Side-chain swaps in a minibinder against single-stranded DNA-binding protein

Our target is a bacterial single-stranded DNA-binding protein.

Target sequence: MNKWIGIGRLVSDAELQFTAGKGTAVAKFKIAIDDGYGEHKKTDFIPIILWGKSAENLSSYLTKGTQVAVSGKISTRSWDKQDGTKGYATEITADMYGGIKLLGGKKNKSSSPFDGGNFEEDINPVDDGDCPF

Starting binder: SRREKRAFRRMFEQMERQFEERIEELEGDPELRREFREMLRRFRRAFENFMRMVRNEEEMYDGMEFFQYVFGEMMAELEEAIAELNQ

The predicted pose of the binder on its target:
Amino acid sequence: MNKWIGIGRLVSDAELQFTAGKGTAVAKFKIAIDDGYGEHKKTDFIPIILWGKSAENLSSYLTKGTQVAVSGKISTRSWDKQDGTKGYATEITADMYGGIKLLGGKKNKSSSPFDGGNFEEDINPVDDGDCPF
Amino acid sequence: SRREKRAFRRMFEQMERQFEERIEELEGDPELRREFREMLRRFRRAFENFMRMVRNEEEMYDGMEFFQYVFGEMMAELEEAIAELNQ
């Protein structure tokens, strides 16, 4: 059983590609995930792969700084390097349907929701401005 | 809003209880029970991370939709495992 769930922000725009054979869409991107608290906070950079129609439909919204929730599975791949050794990578393959959720939607250009962590504290109530007689 | 955060947390805890109750139907396969409990633990960890990061109602509703989706998939896998065990 292989299920991965993570929440983070894109470190750069997703790359949309199409396979040479079948022309299947693939979107590739990394997300930064903060783990821990305070001075022990650690940021992990996790590569995400999204296939098919979801890749085509979502790639234009998968821009640097976009906050996403990801559901998928851990995959390991290998390849032959030019020097004759093997390379290895661990990647998250997002579930094709519903494995990527944009948090704050497509209108979230990091203009308001990211800064609004203490939104209810950022303005003074003007309660005494309407003191009537 | 903070009220909505509390409501979402209560909904999440209800999902956890439902999943735990169904896990008990796997008593015939302790290894599989352990795997589903580990899945539930990862689900909870992701939820706690989300609750620390959520900033507004739009993000809250997006997160609620995501966690409901993931729960539906998790429950479907568990129910399939229970059905196979009962054969």
């Amino acid at each position: 059983m292989n299920k991965w769930i993570g929440i983070g922000r894109l470190v750069s725009d997703a790359e949309l590609q199409f396979t040479a054979g079948k022309g299947t869409a693939v979107a590739k991107f990394k997300i930064a995930i903060d783990d821990g608290y305070g001075e022990h906070k650690k940021t992990d950079f996790i590569p995400i792969i999204l296939w098919g129609k979801s890749a085509e439909n979502l790639s234009s919204y998968l821009t640097k700084g976009t906050q996403v929730a990801v559901s998928g599975k851990i995959s390991t791949r290998s390849w032959d390097k030019q020097d004759g050794t093997k390379g290895y990578a661990t990647e998250i393959t997002a579930d094709m349907y519903g494995g990527i959720k944009l948090l704050g939607g497509k209108k979230n250009k990091s203009s308001s929701p990211f800064d609004g962590g203490n939104f209810e504290e950022d303005i003074n109530p003007v309660d005494d401005g309407d003191c009537p007689f | 809003s903070r009220r909505e955060k509390r409501a979402f947390r209560r909904m999440f805890e209800q999902m956890e209880r439902q999943f735990e109750e169904r896990i008990e139907e796997l008593e015939g396969d302790p290894e599989l029970r352990r795997e589903f409990r580990e899945m539930l633990r990862r689900f909870r960890r992701a939820f706690e991370n989300f609750m620390r990061m959520v900033r507004n109602e739009e993000e809250m509703y997006d997160g609620m939709e995501f966690f409901q989706y993931v729960f539906g998939e998790m429950m479907a896998e568990l129910e399939e495992a229970i059905a196979e065990l009962n054969q």

The structures and the effects on binding all come from a computer model rather than from measurement.

We begin with N49K, in the binder's second helix, where the asparagine makes no lasting contact with the target. Predicted affinity rises. The lysine lies against target I7 and hydrogen bonds to the backbone of I7 and D34, while the binder shifts and its Y69 gains a hydrogen bond to target D95. Lysine's reach probably helps, with a greasy stem for the isoleucine and a polar tip for the backbone. This mutant becomes our template, the design on which further swaps are made.

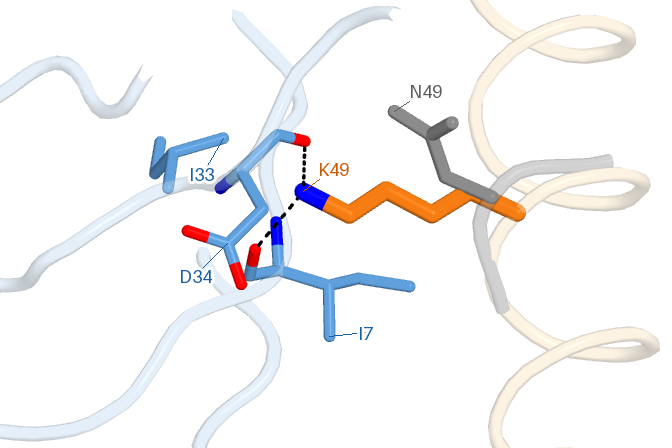
N49K beside target I7, I33 and D34, with the old side chain in gray, the new one in orange and target residues in blue. Only one of the repeated predictions is pictured each time, with dashes for its possible hydrogen bonds; the text follows the consensus of the predictions, so the two can differ.

Next, K49Q/G63A replaces that lysine along with a third-helix glycine that grazes target L103. The pair is predicted to weaken binding. Glutamine keeps the backbone hydrogen bonds but no longer rests on I7, and alanine hardly meets L103. Either the lost packing or the added methyl group could be responsible. We keep the template.

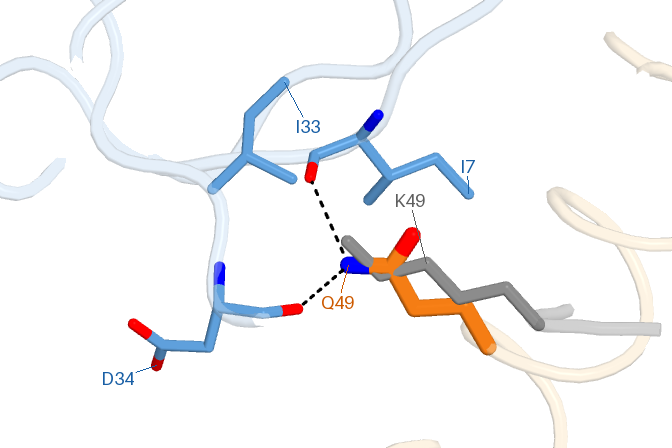
K49Q near target I7, I33 and D34.

V54M changes a binder loop residue with no regular partner on the target. Predicted affinity is about the same. The pose moves, but methionine finds no partner either, and we stay with valine.

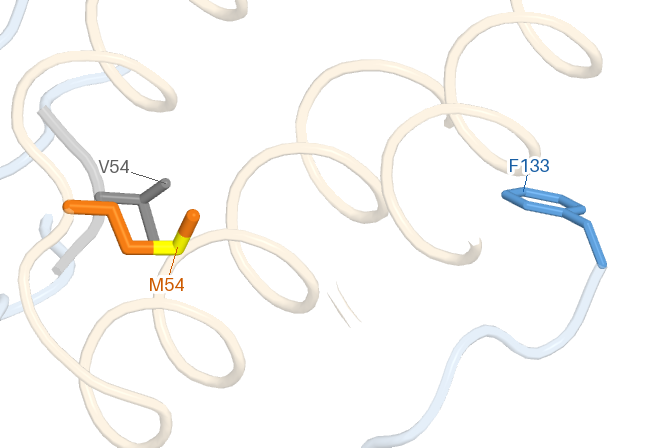
V54M with target F133.

Now consider F43Y/F47G/M53I/D62A. In the template, F43 sits against target I5, F47 has no steady contact, and M53 touches target I7 and Q67. D62 lies along target K101 and L103, forming a salt bridge to the lysine and a hydrogen bond to the backbone of G104.

Together these swaps are expected to enhance affinity. In a shifted pose, Y43 still covers I5, G47 makes no contact, I53 keeps only Q67, and A62 rests on K101. The salt bridge from position 62 thus seems dispensable, but the contacts do not explain the gain, and no one swap can take the credit. All four enter the template.

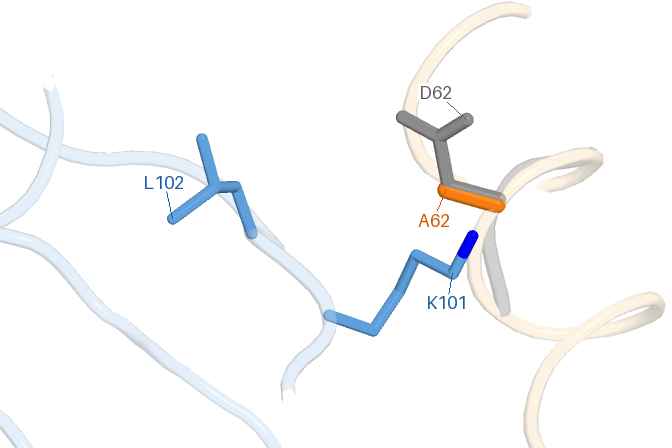
D62A near target K101 and L102, with the old binder laid onto the new pose.

In the first helix, K5Q replaces a binder lysine that does not engage the target. Predicted affinity is essentially unchanged. Glutamine also stays clear of the interface, and the swap is left behind.

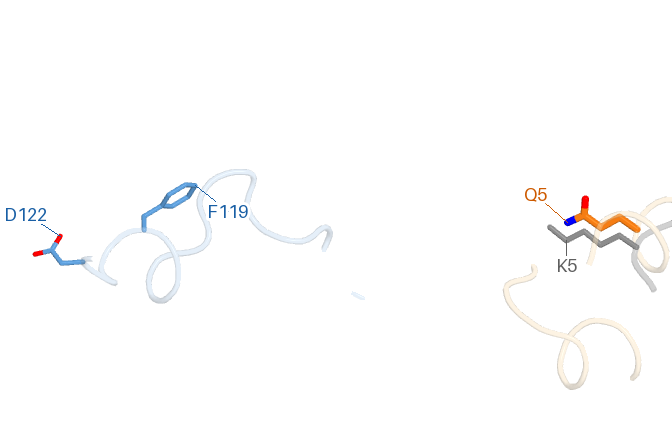
K5Q with target F119 and D122.

Our next mutant is Y43I/V54F/E59D/V70P. Binder Y43 and V70 both lean on target I5, E59 touches target L103, and V54 has no stable contact. Predicted affinity falls sharply. The model cannot place this binder with any confidence, so we have no new contacts to read. Proline is a natural suspect, since it interrupts the third helix's backbone hydrogen bonding right at the interface, but the other swaps may contribute. The template stands.

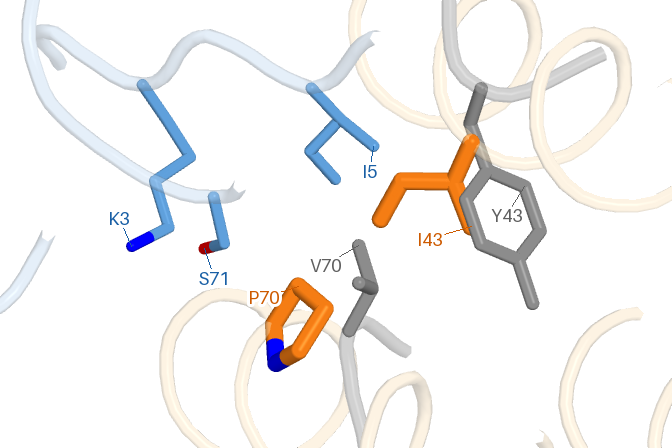
V70P and Y43I around target K3, I5 and S71.

E58D shortens a third-helix glutamate that has no lasting target contact in this template. There is little change in predicted affinity. Aspartate preserves the charge and likewise goes unpaired, so we retain glutamate.

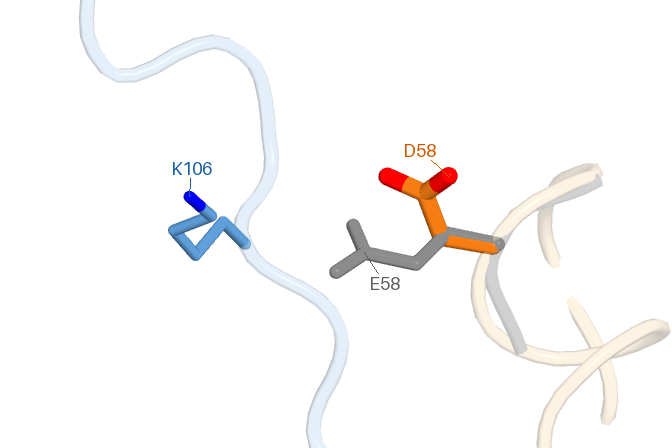
E58D near target K106, with the old binder laid onto the new pose.

Back in the second helix, R42Q replaces an arginine that has no settled hold on the target. Predicted affinity is higher. Glutamine makes a hydrogen bond to the backbone of target I5, probably because its shorter side chain puts an amide at a suitable distance from that strand. We carry Q42 forward.

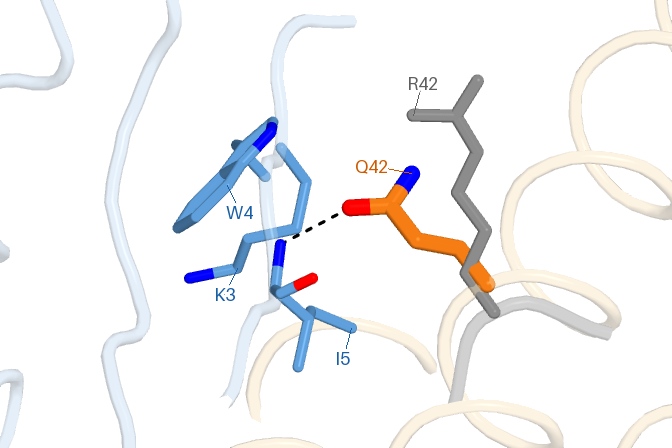
R42Q beside target K3, W4 and I5.

With E65D/Y69Q we turn to the third helix. Binder E65 lies along target K101 and forms a salt bridge with it. Y69 covers target D95 and G98, hydrogen bonding to D95 and the backbone of Y97.

This mutant is expected to reduce affinity. D65 preserves the salt bridge but loses the packing, while Q69 touches G98 and bonds to its backbone, letting go of D95 and Y97. Binder E73 gains a salt bridge to target K3, apparently too little to compensate. Both smaller residues cover less of the target, and either may account for the loss. Neither is kept.

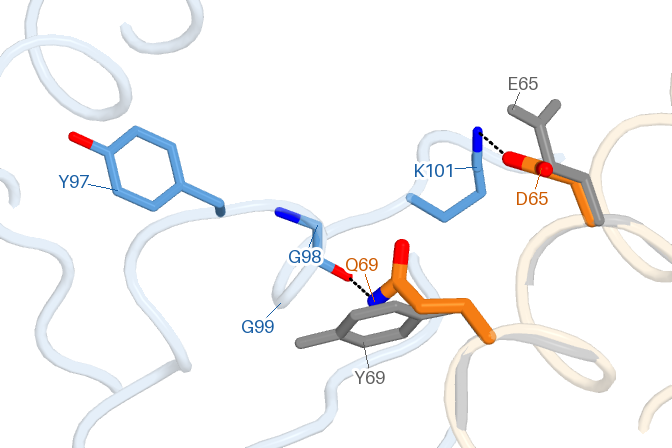
Y69Q and E65D near target Y97, G98, G99 and K101, with the old binder laid onto the new pose.

F36S exchanges a second-helix ring that rests on target M1 for a small polar group. Predicted affinity holds roughly steady. Serine only brushes M1 and binder E35 loses touch with it, but binder L32 and L78 pick up the contact, which may make up the difference. F36 stays in the template.

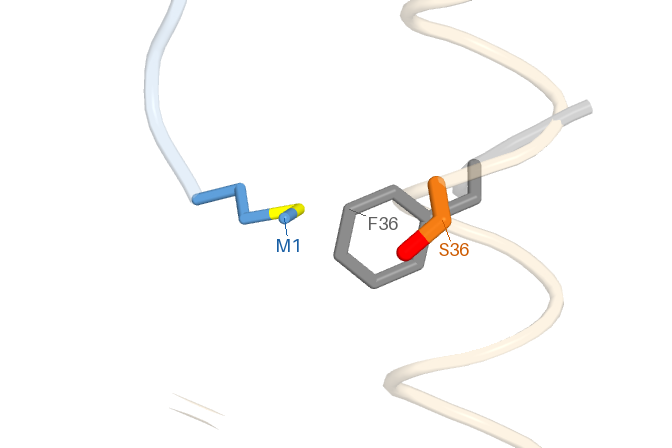
F36S beside target M1.

G63S alters only the binder glycine that skims target L103. It is predicted to weaken binding greatly. Serine itself scarcely touches L103, but other contacts rearrange: binder Y43 leaves target I5, I53 trades target Q67 for I7, and F50 gains target I7 and A69. Perhaps there is little room for a side chain here, which would also fit the decline with the mutant containing G63A. We keep glycine.

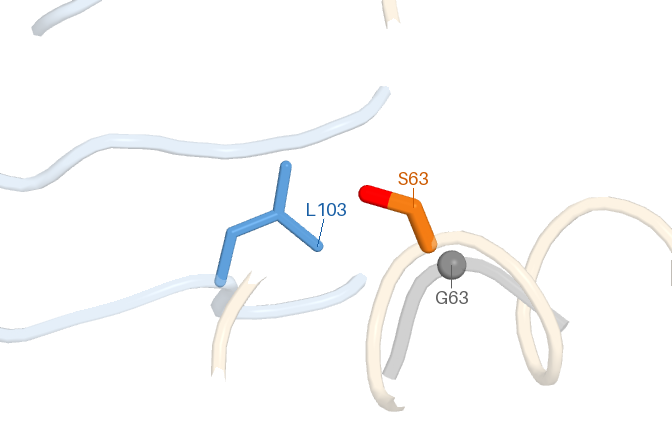
G63S beside target L103.

One helical turn along, F67T replaces a binder phenylalanine that makes only glancing contact with target I7. Predicted affinity is much lower. Threonine has no steady target contact, and the neighboring binder F66 loses its hold on target I5. The large ring may be bracing the binder so that F66 sits properly, and threonine is also less at home in a helix. The swap is dropped.

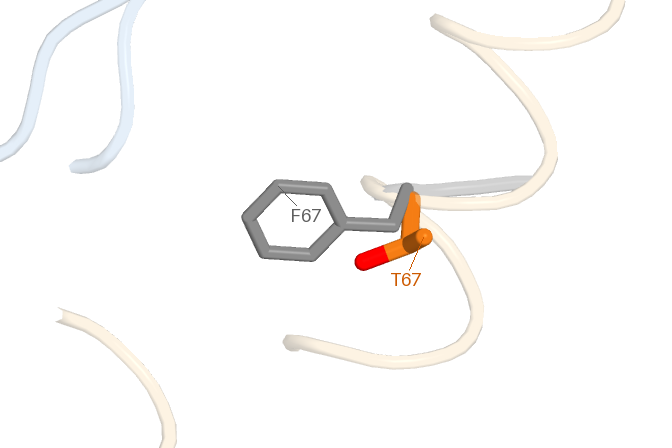
F67T, with the old binder laid onto the new pose and no target residue close enough to draw.

I53R puts a charge where the binder's isoleucine meets target Q67. Predicted affinity drops steeply. Arginine keeps the Q67 contact and even forms a salt bridge with target D34, as the pose shifts. Those contacts alone do not explain the loss, though fitting a long charged group into a site that accepts methionine and isoleucine may cost more than the bridge returns. I53 remains.

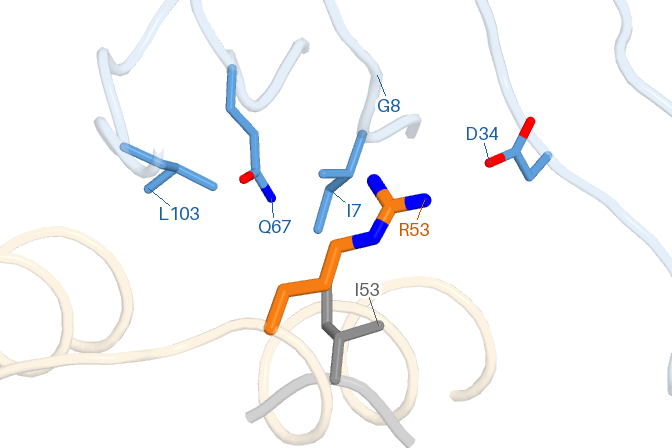
I53R among target I7, D34, Q67 and L103.

R33A/M39V changes two residues in the second helix, an arginine with no consistent target contact and a methionine that lies against target M1. The combination is predicted to strengthen binding. A33 stays off the target, while V39 touches both M1 and K3. Binder M74 and E77 also meet M1, and E35 exchanges its packing there for a hydrogen bond to the backbone. The compact valine may let the target's N-terminus settle more closely, though we cannot separate its effect from the alanine's. Both swaps join the template.

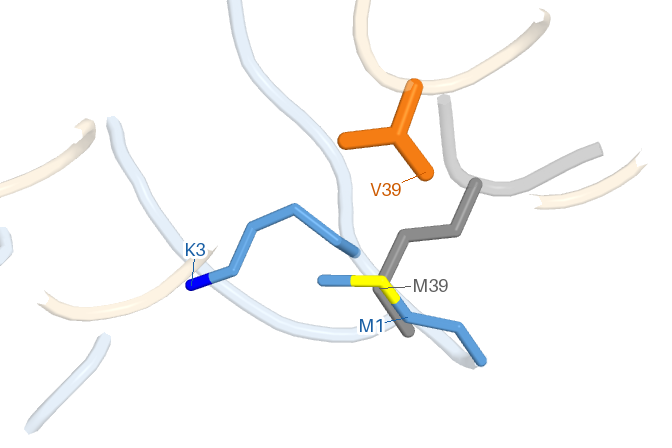
M39V beside target M1 and K3.

M64R replaces a third-helix methionine that sits outside the interface. Predicted affinity hardly moves. Arginine gains no target contact, and although the salt bridge between binder R45 and target D35 disappears, there is no evident cost. We leave the template as it is.

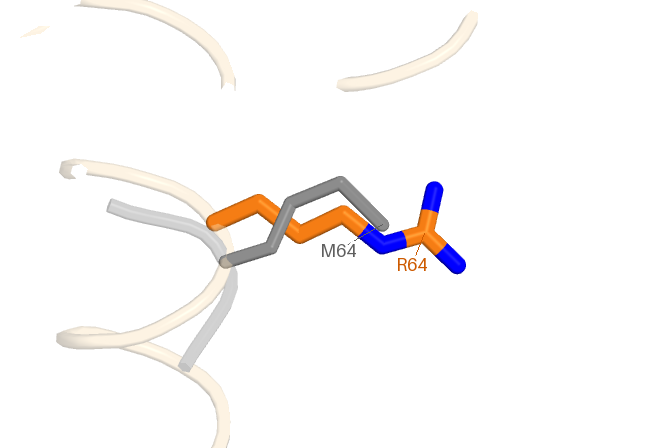
M64R, with no target residue close enough to draw.

K5R returns to the unengaged lysine of the binder's first helix. The effect on predicted affinity is negligible. Arginine, like glutamine, finds no lasting partner, and the bridge from binder R45 to target D35 again lapses without apparent penalty. Lysine stays.

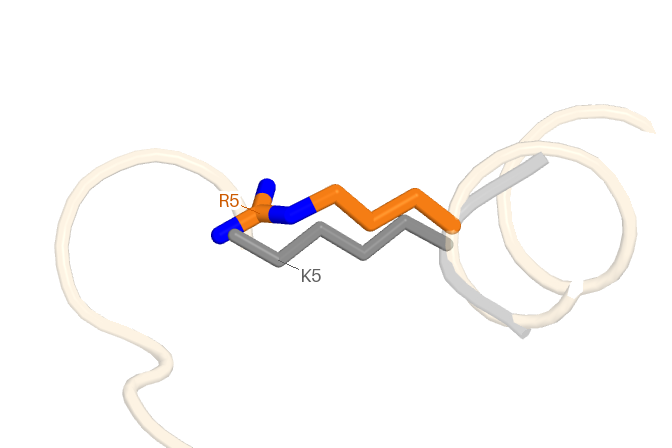
K5R, with no target residue close enough to draw.

In R2L/F50I, the first-helix arginine just brushes target E121, and the second-helix phenylalanine presses against target L103. Predicted affinity is lower. L2 has no steady contact, while I50 reaches both target I7 and L103, so the contacts offer no clear explanation. The ring may fill this space better, or the arginine's charge may help near the target's acidic tail. We adopt neither swap.

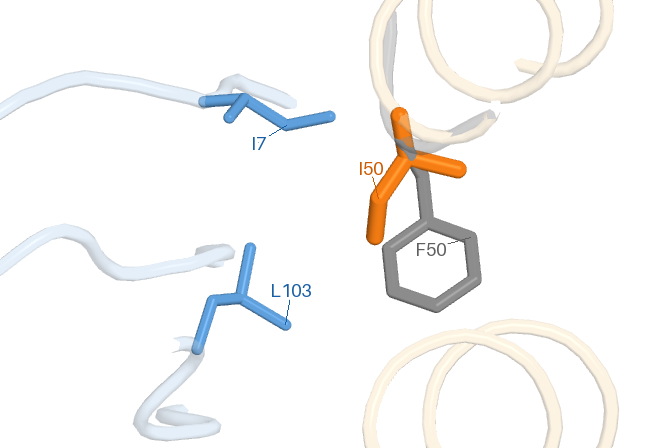
F50I near target I7 and L103.

The best design overall is therefore the template carrying R33A/M39V/R42Q/F43Y/F47G/N49K/M53I/D62A. Its predicted affinity is far higher than that of the starting binder, and its interface is modelled with confidence.

Final binder: SRREKRAFRRMFEQMERQFEERIEELEGDPELAREFREVLRQYRRAGEKFMRIVRNEEEMYAGMEFFQYVFGEMMAELEEAIAELNQ

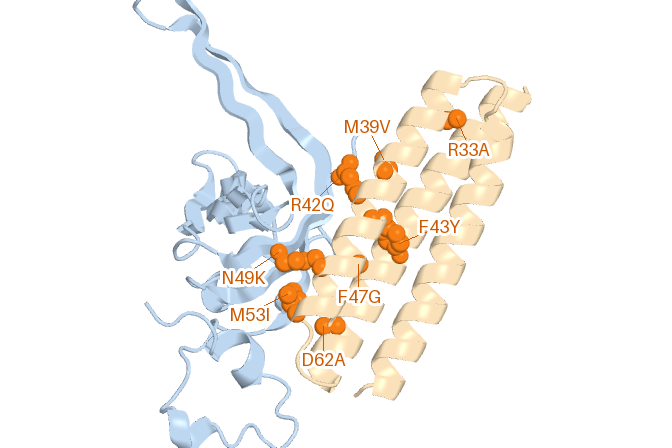
The whole final complex, with the target in pale blue, the binder in pale orange and the side chains that differ from the start as orange spheres.

So what does this target want? The predictions favor hydrophobic cover for its strands, supplied by the binder's second and third helices. Binder Y43, F66 and V70 gather around target I5, with F66 also spanning target A69, V70, S71 and K101. Binder F50 covers target L103, and the uncharged I53 meets Q67. At the target's N-terminus, the favored arrangement has a compact V39 against M1 and K3, with binder F36, M74 and E77 also around M1.

Around that core, the predictions favor side chains that combine packing with polar chemistry. Binder Q42 bonds to the backbone of target K3 and I5, and the long K49 lies along target I7. E65 pairs with target K101, while Y69 reaches target D95, Y97 and G98.

They also favor keeping binder G63 tiny and F67 large, although neither touches much of the target. The changes to avoid are arginine at position 53, shrinking 65 and 69 together, and probably proline within an interface helix. Swaps at binder positions 5, 54, 58 and 64 make little predicted difference on their own, and a new salt bridge is no guarantee of higher predicted affinity.